Antibody Fv design against a DUF7054 domain-containing protein from Arachis

Target sequence: MGGSVSSPGGSLKKSECGVGPTKMLLKVTVENSLGAIQVLMRPEDTVADLIKAVLSIYAYEKRRPPLKDTPPHSYDLHYSPFTLQSLNPNDKLKNLGSRNFFLCSRPPTF

Starting Fv, with each chain numbered sequentially: VH: QVQLQQSGTELKKPGASVKISCKATGYTFTNYAMEWIKQRPGHGLEWIGEILPEEDTTNYNENFKGKATFTANTSSNTVYMQLSSLTSEDSAVYYCARSFVFGAFNYWGQGTLVTVSA VL: DIVMTQSQKFMSTSVGDRVSVTCKASQNIKDSLAWYQEKPGQSPKTLIYSASSRISGVPDRFTGSASGTDFTLTITNVQSEDLAEYFCQQGFSDPLTFGGGTKLEIK

Folding the sequences together gives this model.
């Protein structure tokens, strides 16, 4: 595409208006739960947006184990359960280079 | 050597309440939720809910909200289930069971028979 | 609520046989399924978790398997002490729910 929309005729540049944003299918494994949460997100959505979406689906599905009653900012997203560094909540999903992630509770700060 | 020891048989009248205990030994009591299960002939097994003793956090099956209340005493490694406003439908064997991974249970108490009759 | 269905309420078999107890979930529960054994006069005992993982101390003649929403507990070389009622239970979402049970008779 580029930003062009298809036009009639040979050499005319296509113009596409009103096309919805492209969605990414992401798989997020929640700590201690079997089966990843699959979620459609926009590439411009953030890590924080993904955490919120996953928690919403997890709660709606009443998945086991029940998550502690804590807000989305109490959770970290990682590339895998073996990656120590969590992702920055403000990073855009299109820039992460993965479609598979791991969600866990953030340790409390003292 | 994990053991869950439940209190003994209860015979009650309709409208009364009953409190069943489940004493845990052989593991770190506060690290695991305790589950409660009802077994009636012809109705199979029903999950009542669970309590996480460290935080006193409870999670009830909607069908048992208002009927069952869980408490825990971490000094004695004991959880309790109180059943209120007893009817004949509450006549059953009640089990405690320790939570395990992926929603399973790995240890079960011996069961407590509750009989409710006029 | 997720309904767990054990369509065979009673099964009869002989020592040395192979028998399969089946359980069907009303929706996808991934592999979040456990099997319990309740012998006469005894409390339930956990056999299998995560559809196919055996609890330590359970004989290897007990195996669990899954295909989609269909789950099977297979007992090979059946022994007389396997006389029990067998229950499946889903651990995927609340409320946790059980199958209706299958009573296995040994001749």
């Amino acid at each position: 595409m580029g930003g062009s929309v298809s036009s009639p005729g040979g050499s005319l540049k296509k113009s596409e208006c009103g096309v919805g944003p492209t969605k990414m299918l992401l798989k997020v494994t929640v700590e201690n739960s079997l089966g990843a949460i699959q979620v459609l997100m926009r590439p411009e959505d953030t890590v924080a947006d993904l955490i919120k979406a996953v928690l919403s689906i997890y709660a709606y599905e009443k998945r086991r184990p029940p998550l502690k009653d804590t807000p989305p900012h109490s959770y970290d997203l990682h590339y895998s359960p073996f990656t120590l560094q969590s992702l920055n909540p403000n990073d855009k999903l299109k820039n992460l280079g993965s479609r598979n992630f791991f969600l866990c509770s953030r340790p409390p700060t003292f | 050597q994990v053991q869950l020891q439940q209190s003994g048989t209860e015979l009650k009248k309709p409208g009364a309440s009953v409190k069943i205990s489940c004493k845990a030994t052989g593991y770190t009591f506060t690290n695991y939720a305790m589950e409660w299960i009802k077994q009636r002939p012809g109705h199979g097994l029903e999950w009542i809910g669970e309590i996480l003793p460290e935080e006193d956090t409870t999670n009830y099956n909607e069908n048992f909200k208002g009927k069952a209340t869980f408490t825990a005493n971490t000094s004695s490694n004991t959880v309790y289930m109180q059943l209120s406003s007893l009817t004949s439908e509450d006549s059953a064997v009640y089990y405690c069971a320790r939570s395990f991974v992926f929603g399973a249970f790995n240890y079960w108490g011996q069961g407590t028979l509750v009989t409710v009759s006029a | 609520d997720i309904v767990m269905t054990q369509s065979q309420k009673f099964m009869s078999t002989s020592v040395g046989d192979r028998v399969s107890v089946t359980c069907k979930a009303s929706q996808n529960i991934k592999d979040s399924l456990a099997w319990y054994q309740e012998k006469p006069g005894q409390s339930p005992k956990t056999l299998i978790y995560s559809a196919s993982s055996r609890i330590s101390g359970v004989p290897d003649r007990f195996t669990g398997s899954a295909s989609g929403t269909d789950f099977t507990l297979t007992i090979t070389n059946v022994q007389s002490e396997d006389l029990a009622e067998y229950f499946c239970q889903q651990g995927f979402s609340d409320p946790l729910t059980f199958g209706g049970g299958t009573k296995l008779e040994i001749k």

All structures and binding outcomes here are computational estimates, and none has been measured.

1. Heavy-chain E55W with light-chain F92L gives a large predicted loss against the starting design, which remains the template. Heavy-chain Glu55, in CDR-H2, forms a salt bridge with target Lys68. Light-chain Phe92, in CDR-L3, lies against target Arg63 and makes a main-chain hydrogen bond with Arg64. The replacements remove a charge pair and an aromatic face together, and the variant cannot be docked reliably, so either could be responsible.

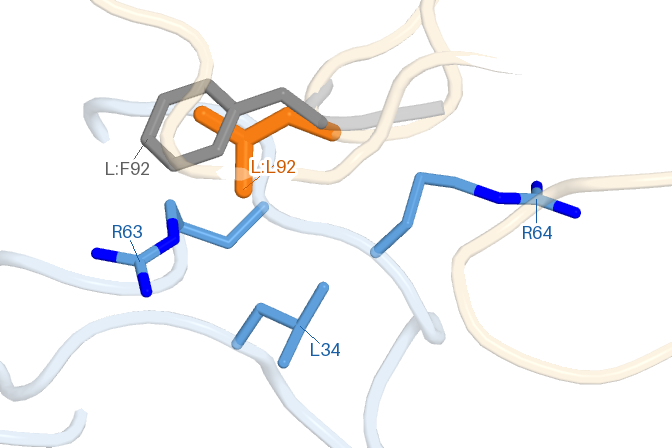
Light-chain F92L overlaid on the template's pose near target Leu34, Arg63 and Arg64, with the old side chain gray, the new one orange and target residues blue. In every panel, a dashed line is a polar contact in that particular model; the description keeps to bonds found in a majority of the models.

2. With light-chain D94T, predicted affinity is much lower. Asp94, in CDR-L3, rests against target Arg64, forms a salt bridge with it, and hydrogen-bonds backbone to backbone with target Lys62. Threonine could in principle keep the backbone bond, but it has no charge to offer the arginine. No convincing complex emerges, which suggests that this carboxylate helps anchor the Fv.

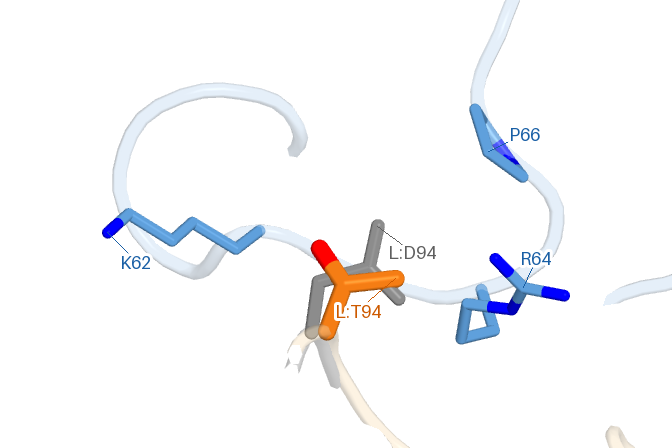
Light-chain D94T overlaid on the template's pose, with target Lys62, Arg64 and Pro66.

3. Light-chain S93T lowers predicted affinity. Ser93 only grazes the target from Glu61 to Arg64, and threonine keeps its hydroxyl while adding a methyl group. Even so, the variant's placement becomes uncertain. Such light contacts do not explain the loss, and the template keeps serine.

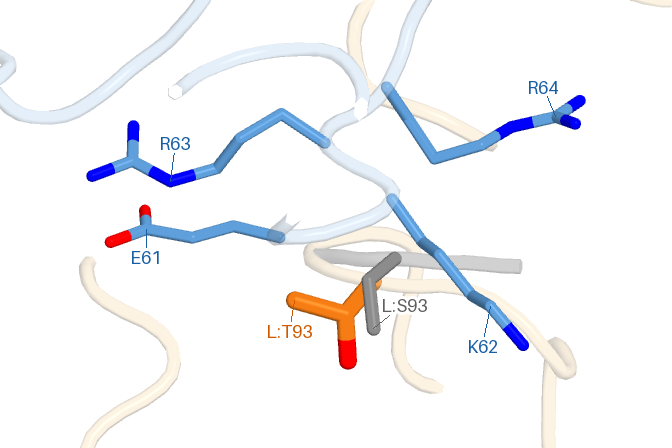
Light-chain S93T beside target Glu61, Lys62, Arg63 and Arg64.

4. Light-chain F92L, now on its own, brings a large predicted loss. Leucine is still hydrophobic, but it lacks the flat ring that Phe92 presents to target Arg63, and no dependable binding mode is found. Arginine often lies well against aromatic faces, so shape probably matters here as well as hydrophobicity. This replacement is enough to account for trial 1, leaving the effect of heavy-chain Trp55 unknown.

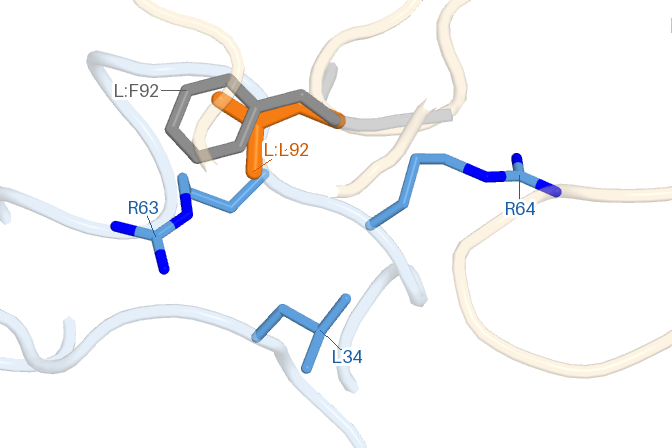
Light-chain F92L overlaid on the template's pose, with target Leu34, Arg63 and Arg64.

5. Predicted affinity is far lower for light-chain S93E/D94Y, and the starting design stays as the template. Tyrosine removes the salt bridge from Asp94 to target Arg64, while glutamate puts an acid at the lightly engaged position next door. The complex is too uncertain to read new contacts from. The result fits trial 2 and suggests that a neighboring acid cannot stand in for Asp94, though either new side chain may also be a poor fit.

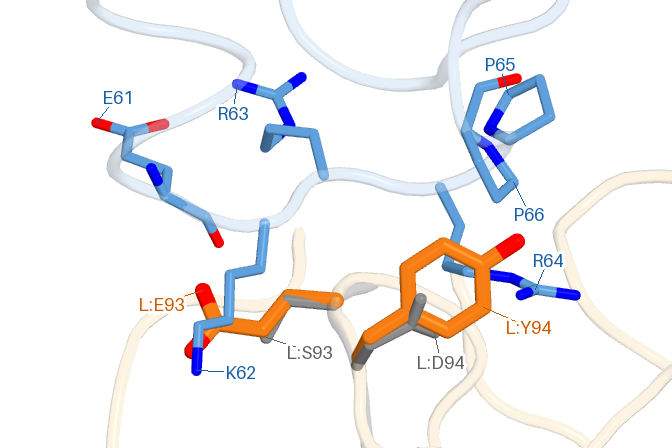
Light-chain S93E/D94Y overlaid on the template's pose, with target residues Glu61 through Pro66.

6. Heavy-chain E50F with light-chain S93T gives a large predicted gain and becomes the template. Heavy-chain Glu50, in CDR-H2, gives up a salt bridge with target Arg64, and the new ring packs against both Arg64 and Pro66. Light-chain Thr93 now hydrogen-bonds to the backbone of target Glu61 and Lys62. The Fv also shifts: the heavy-chain Thr30 backbone bonds to target Lys68, heavy-chain Asn31 and Tyr32 reach target Phe110, and light-chain Phe92 loses its main-chain bond to Arg64. Since S93T alone was unfavorable, the gain appears to need Phe50, by itself or in concert with Thr93. Arg64 has other acidic partners, so a ring that covers the proline may be worth more than another carboxylate.

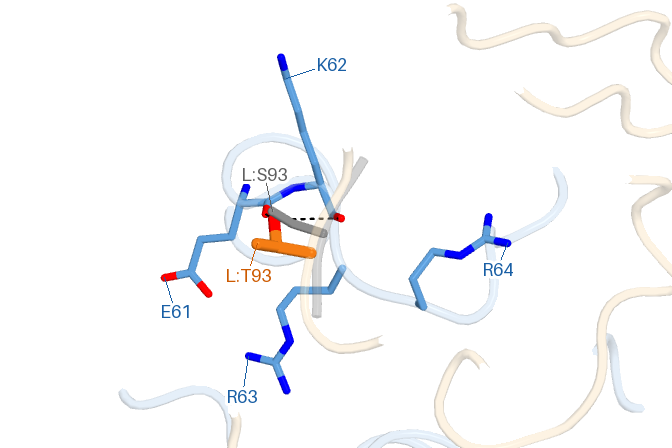
Light-chain S93T with target Glu61, Lys62, Arg63 and Arg64.

7. A large predicted loss follows heavy-chain E35S/L52Q. In the template, Glu35 of CDR-H1 forms a salt bridge with target Arg64, and Leu52 of CDR-H2 sits against target Pro66. Serine is short and neutral, and glutamine brings a polar amide to a nonpolar contact. Both are plausible reasons why the variant finds no settled position, and this trial cannot separate them.

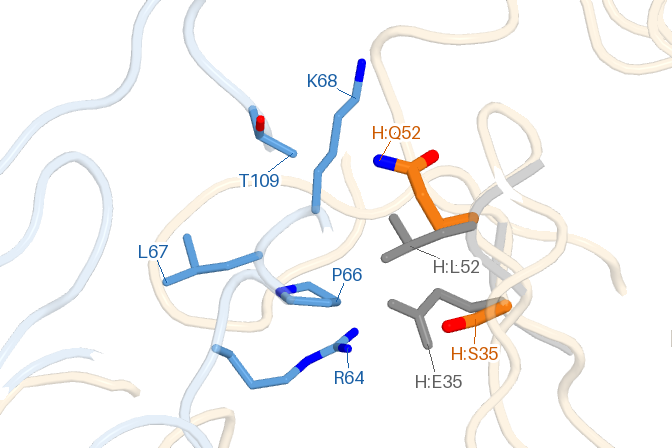
Heavy-chain E35S/L52Q overlaid on the template's pose, with target Arg64, Pro66, Leu67, Lys68 and Thr109.

8. Combining heavy-chain F102S with light-chain T93D makes predicted affinity much lower. Heavy-chain Phe102, in CDR-H3, covers target Asn32, Ser33 and Leu34 and makes a main-chain hydrogen bond with Asn32. Light-chain Thr93 bonds to the backbone of target Glu61 and Lys62. Serine gives up most of the packing surface, while aspartate cannot donate a side-chain hydrogen bond and brings negative charge near Glu61. With no trustworthy model of this complex, neither replacement can be singled out.

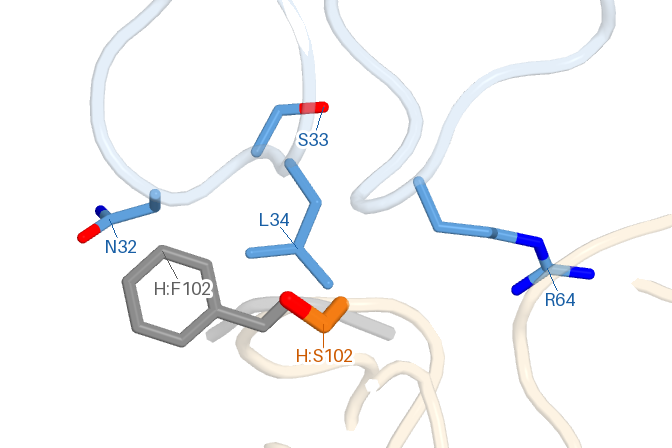
Heavy-chain F102S with target Asn32, Ser33, Leu34 and Arg64.

9. Heavy-chain F50E with light-chain D94T produces a large predicted loss, and the design from trial 6 remains the template. Heavy-chain position 50 loses its ring against target Arg64 and Pro66, and light-chain position 94 loses its charge pairing with Arg64. Docking is again unreliable. Restoring Glu50 apparently does not make up for Asp94, consistent with trial 2, where Glu50 was also present.

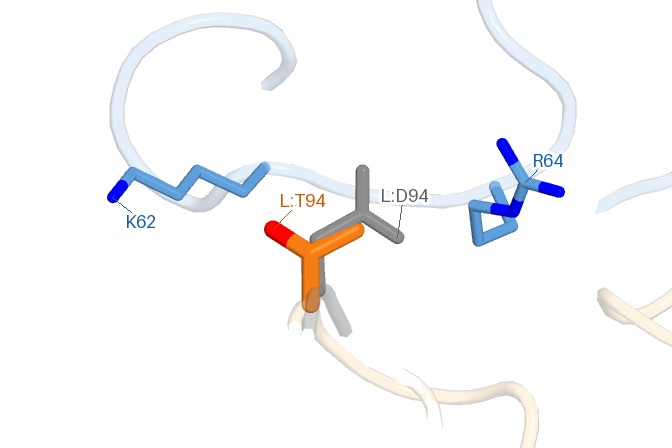
Light-chain D94T overlaid on the template's pose, with target Lys62 and Arg64.

10. Light-chain D31W leaves predicted affinity essentially unchanged and is not carried forward. Asp31, in CDR-L1, only brushes target Leu34, and tryptophan does no more. The position seems to lie at the rim of the interface, where even a large hydrophobic side chain finds little to bury.

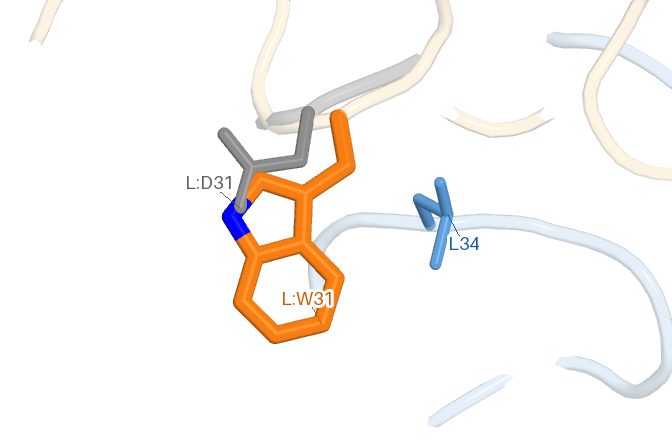
Light-chain D31W near target Leu34.

11. Predicted affinity is higher with light-chain L96V, which becomes the template. This CDR-L3 residue packs against target Arg64 both before and after, and the differences appear around it. Light-chain Phe92 regains its main-chain bond with Arg64, and light-chain Thr93 trades its hydrogen bonds for packing against target Lys62 and Arg63. Heavy-chain Phe50 comes away from Arg64 but stays on Pro66. The shorter valine may let the target loop settle more comfortably against CDR-L3.

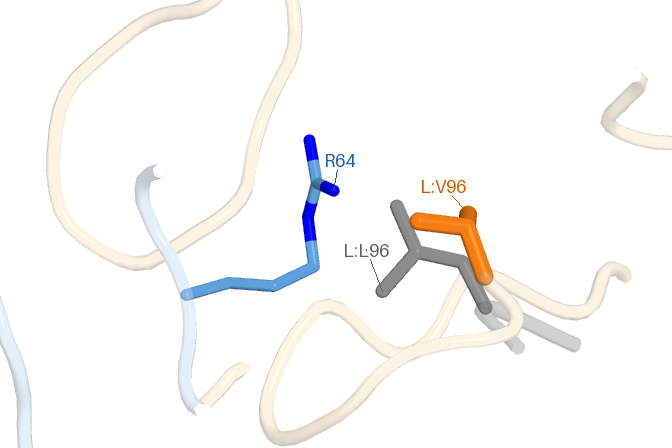
Light-chain L96V beside target Arg64.

12. Heavy-chain F50Y/G103N gives a predicted loss, so the template stands. Tyr50 lies on target Pro66 as phenylalanine did. Gly103, in CDR-H3, hardly reaches the target, whereas asparagine packs against Arg64 and Pro65 and hydrogen-bonds to the Arg64 backbone. Meanwhile, light-chain Lys30 loses contact with target Leu34. The added contacts evidently do not pay for themselves, perhaps because polar groups are costly to bury or the loop needs glycine's flexibility, but the two replacements are not tested apart.

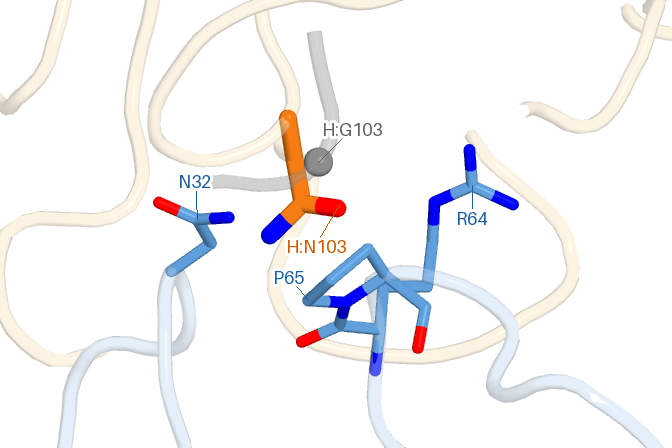
Heavy-chain G103N with target Asn32, Arg64 and Pro65.

13. For heavy-chain E55K/F102S, predicted affinity is higher, and the pair enters the template. Glu55 had been lying against target Lys68 and Asp69 and bonding to the Asp69 backbone; lysine makes no consistent contact. Ser102 keeps the main-chain bond to target Asn32 and the contact with Leu34, but no longer packs on Asn32 or Ser33. These lost contacts do not explain the gain, and neither replacement can be credited alone. Serine is at least tolerated here, which casts suspicion on light-chain T93D in trial 8, although that template differed.

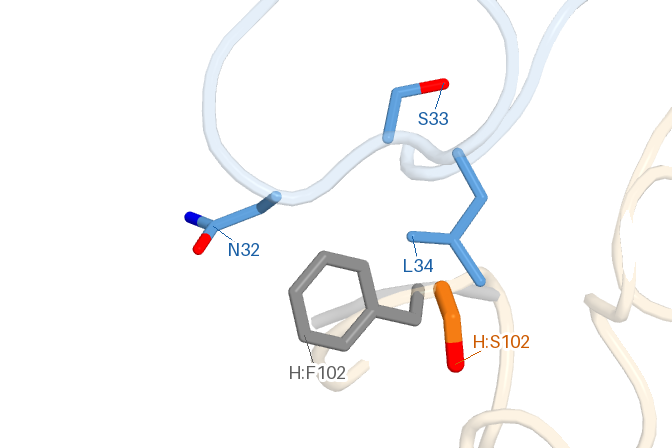
Heavy-chain F102S with target Asn32, Ser33 and Leu34.

14. Heavy-chain S102R with light-chain G91F results in a large predicted loss. Heavy-chain Ser102 sits against target Leu34 and bonds to the Asn32 backbone, while light-chain Gly91, in CDR-L3, makes only glancing contact with target Arg64. Both replacements add considerable bulk, and the arginine adds positive charge near an already basic loop. Crowding or repulsion could explain why no clear binding mode survives, but the cause is unresolved.

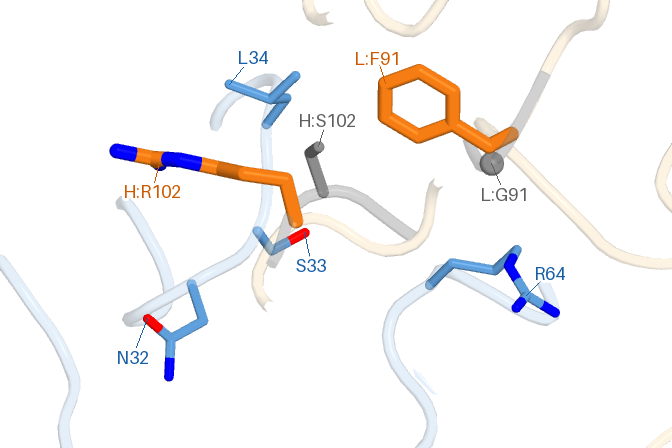
Heavy-chain S102R and light-chain G91F overlaid on the template's pose, with target Asn32, Ser33, Leu34 and Arg64.

15. With heavy-chain S102L, predicted affinity is much lower, and the template keeps serine. Leucine retains the main-chain bond with target Asn32 and extends the packing from Leu34 to Asn32 and Ser33, much as phenylalanine did. The contacts do not account for the loss. Nor does size alone, since the larger phenylalanine was accommodated in earlier templates.

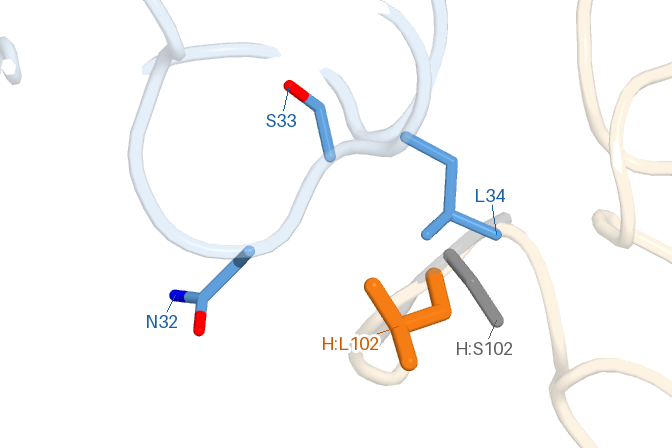
Heavy-chain S102L with target Asn32, Ser33 and Leu34.

The best design is the template from trial 13, carrying heavy-chain E50F/E55K/F102S and light-chain S93T/L96V. Its interface is confidently modelled, and its predicted affinity is much higher than that of the starting Fv.

Final sequence: VH: QVQLQQSGTELKKPGASVKISCKATGYTFTNYAMEWIKQRPGHGLEWIGFILPEKDTTNYNENFKGKATFTANTSSNTVYMQLSSLTSEDSAVYYCARSFVSGAFNYWGQGTLVTVSA VL: DIVMTQSQKFMSTSVGDRVSVTCKASQNIKDSLAWYQEKPGQSPKTLIYSASSRISGVPDRFTGSASGTDFTLTITNVQSEDLAEYFCQQGFTDPVTFGGGTKLEIK

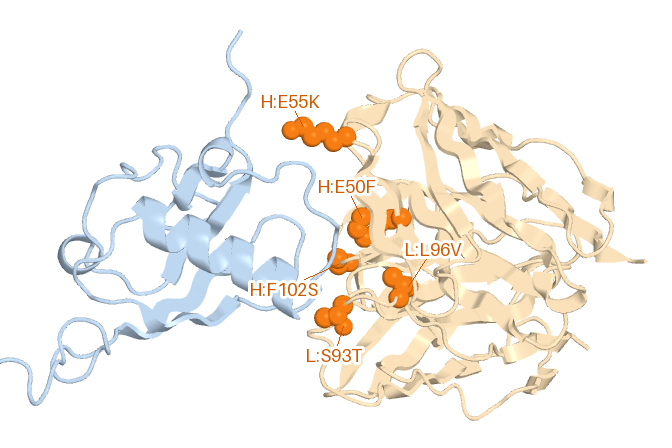
The whole final complex, with the target pale blue, the Fv pale orange and side chains that differ from the start as orange spheres.

The predictions favor a binder built around the target loop from Lys62 to Pro66, with Arg64 at its center. That arginine pairs with two acids, light-chain Asp94 and heavy-chain Glu35, with the evidence strongest for Asp94, and valine suits light-chain position 96 beside it better than leucine. Target Arg63 favors the aromatic face of light-chain Phe92, while the light-chain backbone at positions 92 and 94 hydrogen-bonds to the loop. Target Pro66 takes nonpolar cover from heavy-chain Ala33, Phe50 and Leu52, and light-chain Thr93 is favored only in designs that also carry Phe50. A second target patch, Asn32 to Gly35, is held by heavy-chain Val101, heavy-chain Ser102 with its main-chain bond, and light-chain Lys30.

The predictions argue against neutralizing light-chain Asp94 or putting leucine at light-chain 92 or heavy-chain 102. On weaker evidence from paired replacements, they also discourage acids at light-chain 93 and filling the glycine positions at light-chain 91 and heavy-chain 103. Extra contact alone is a poor guide to predicted affinity for this target.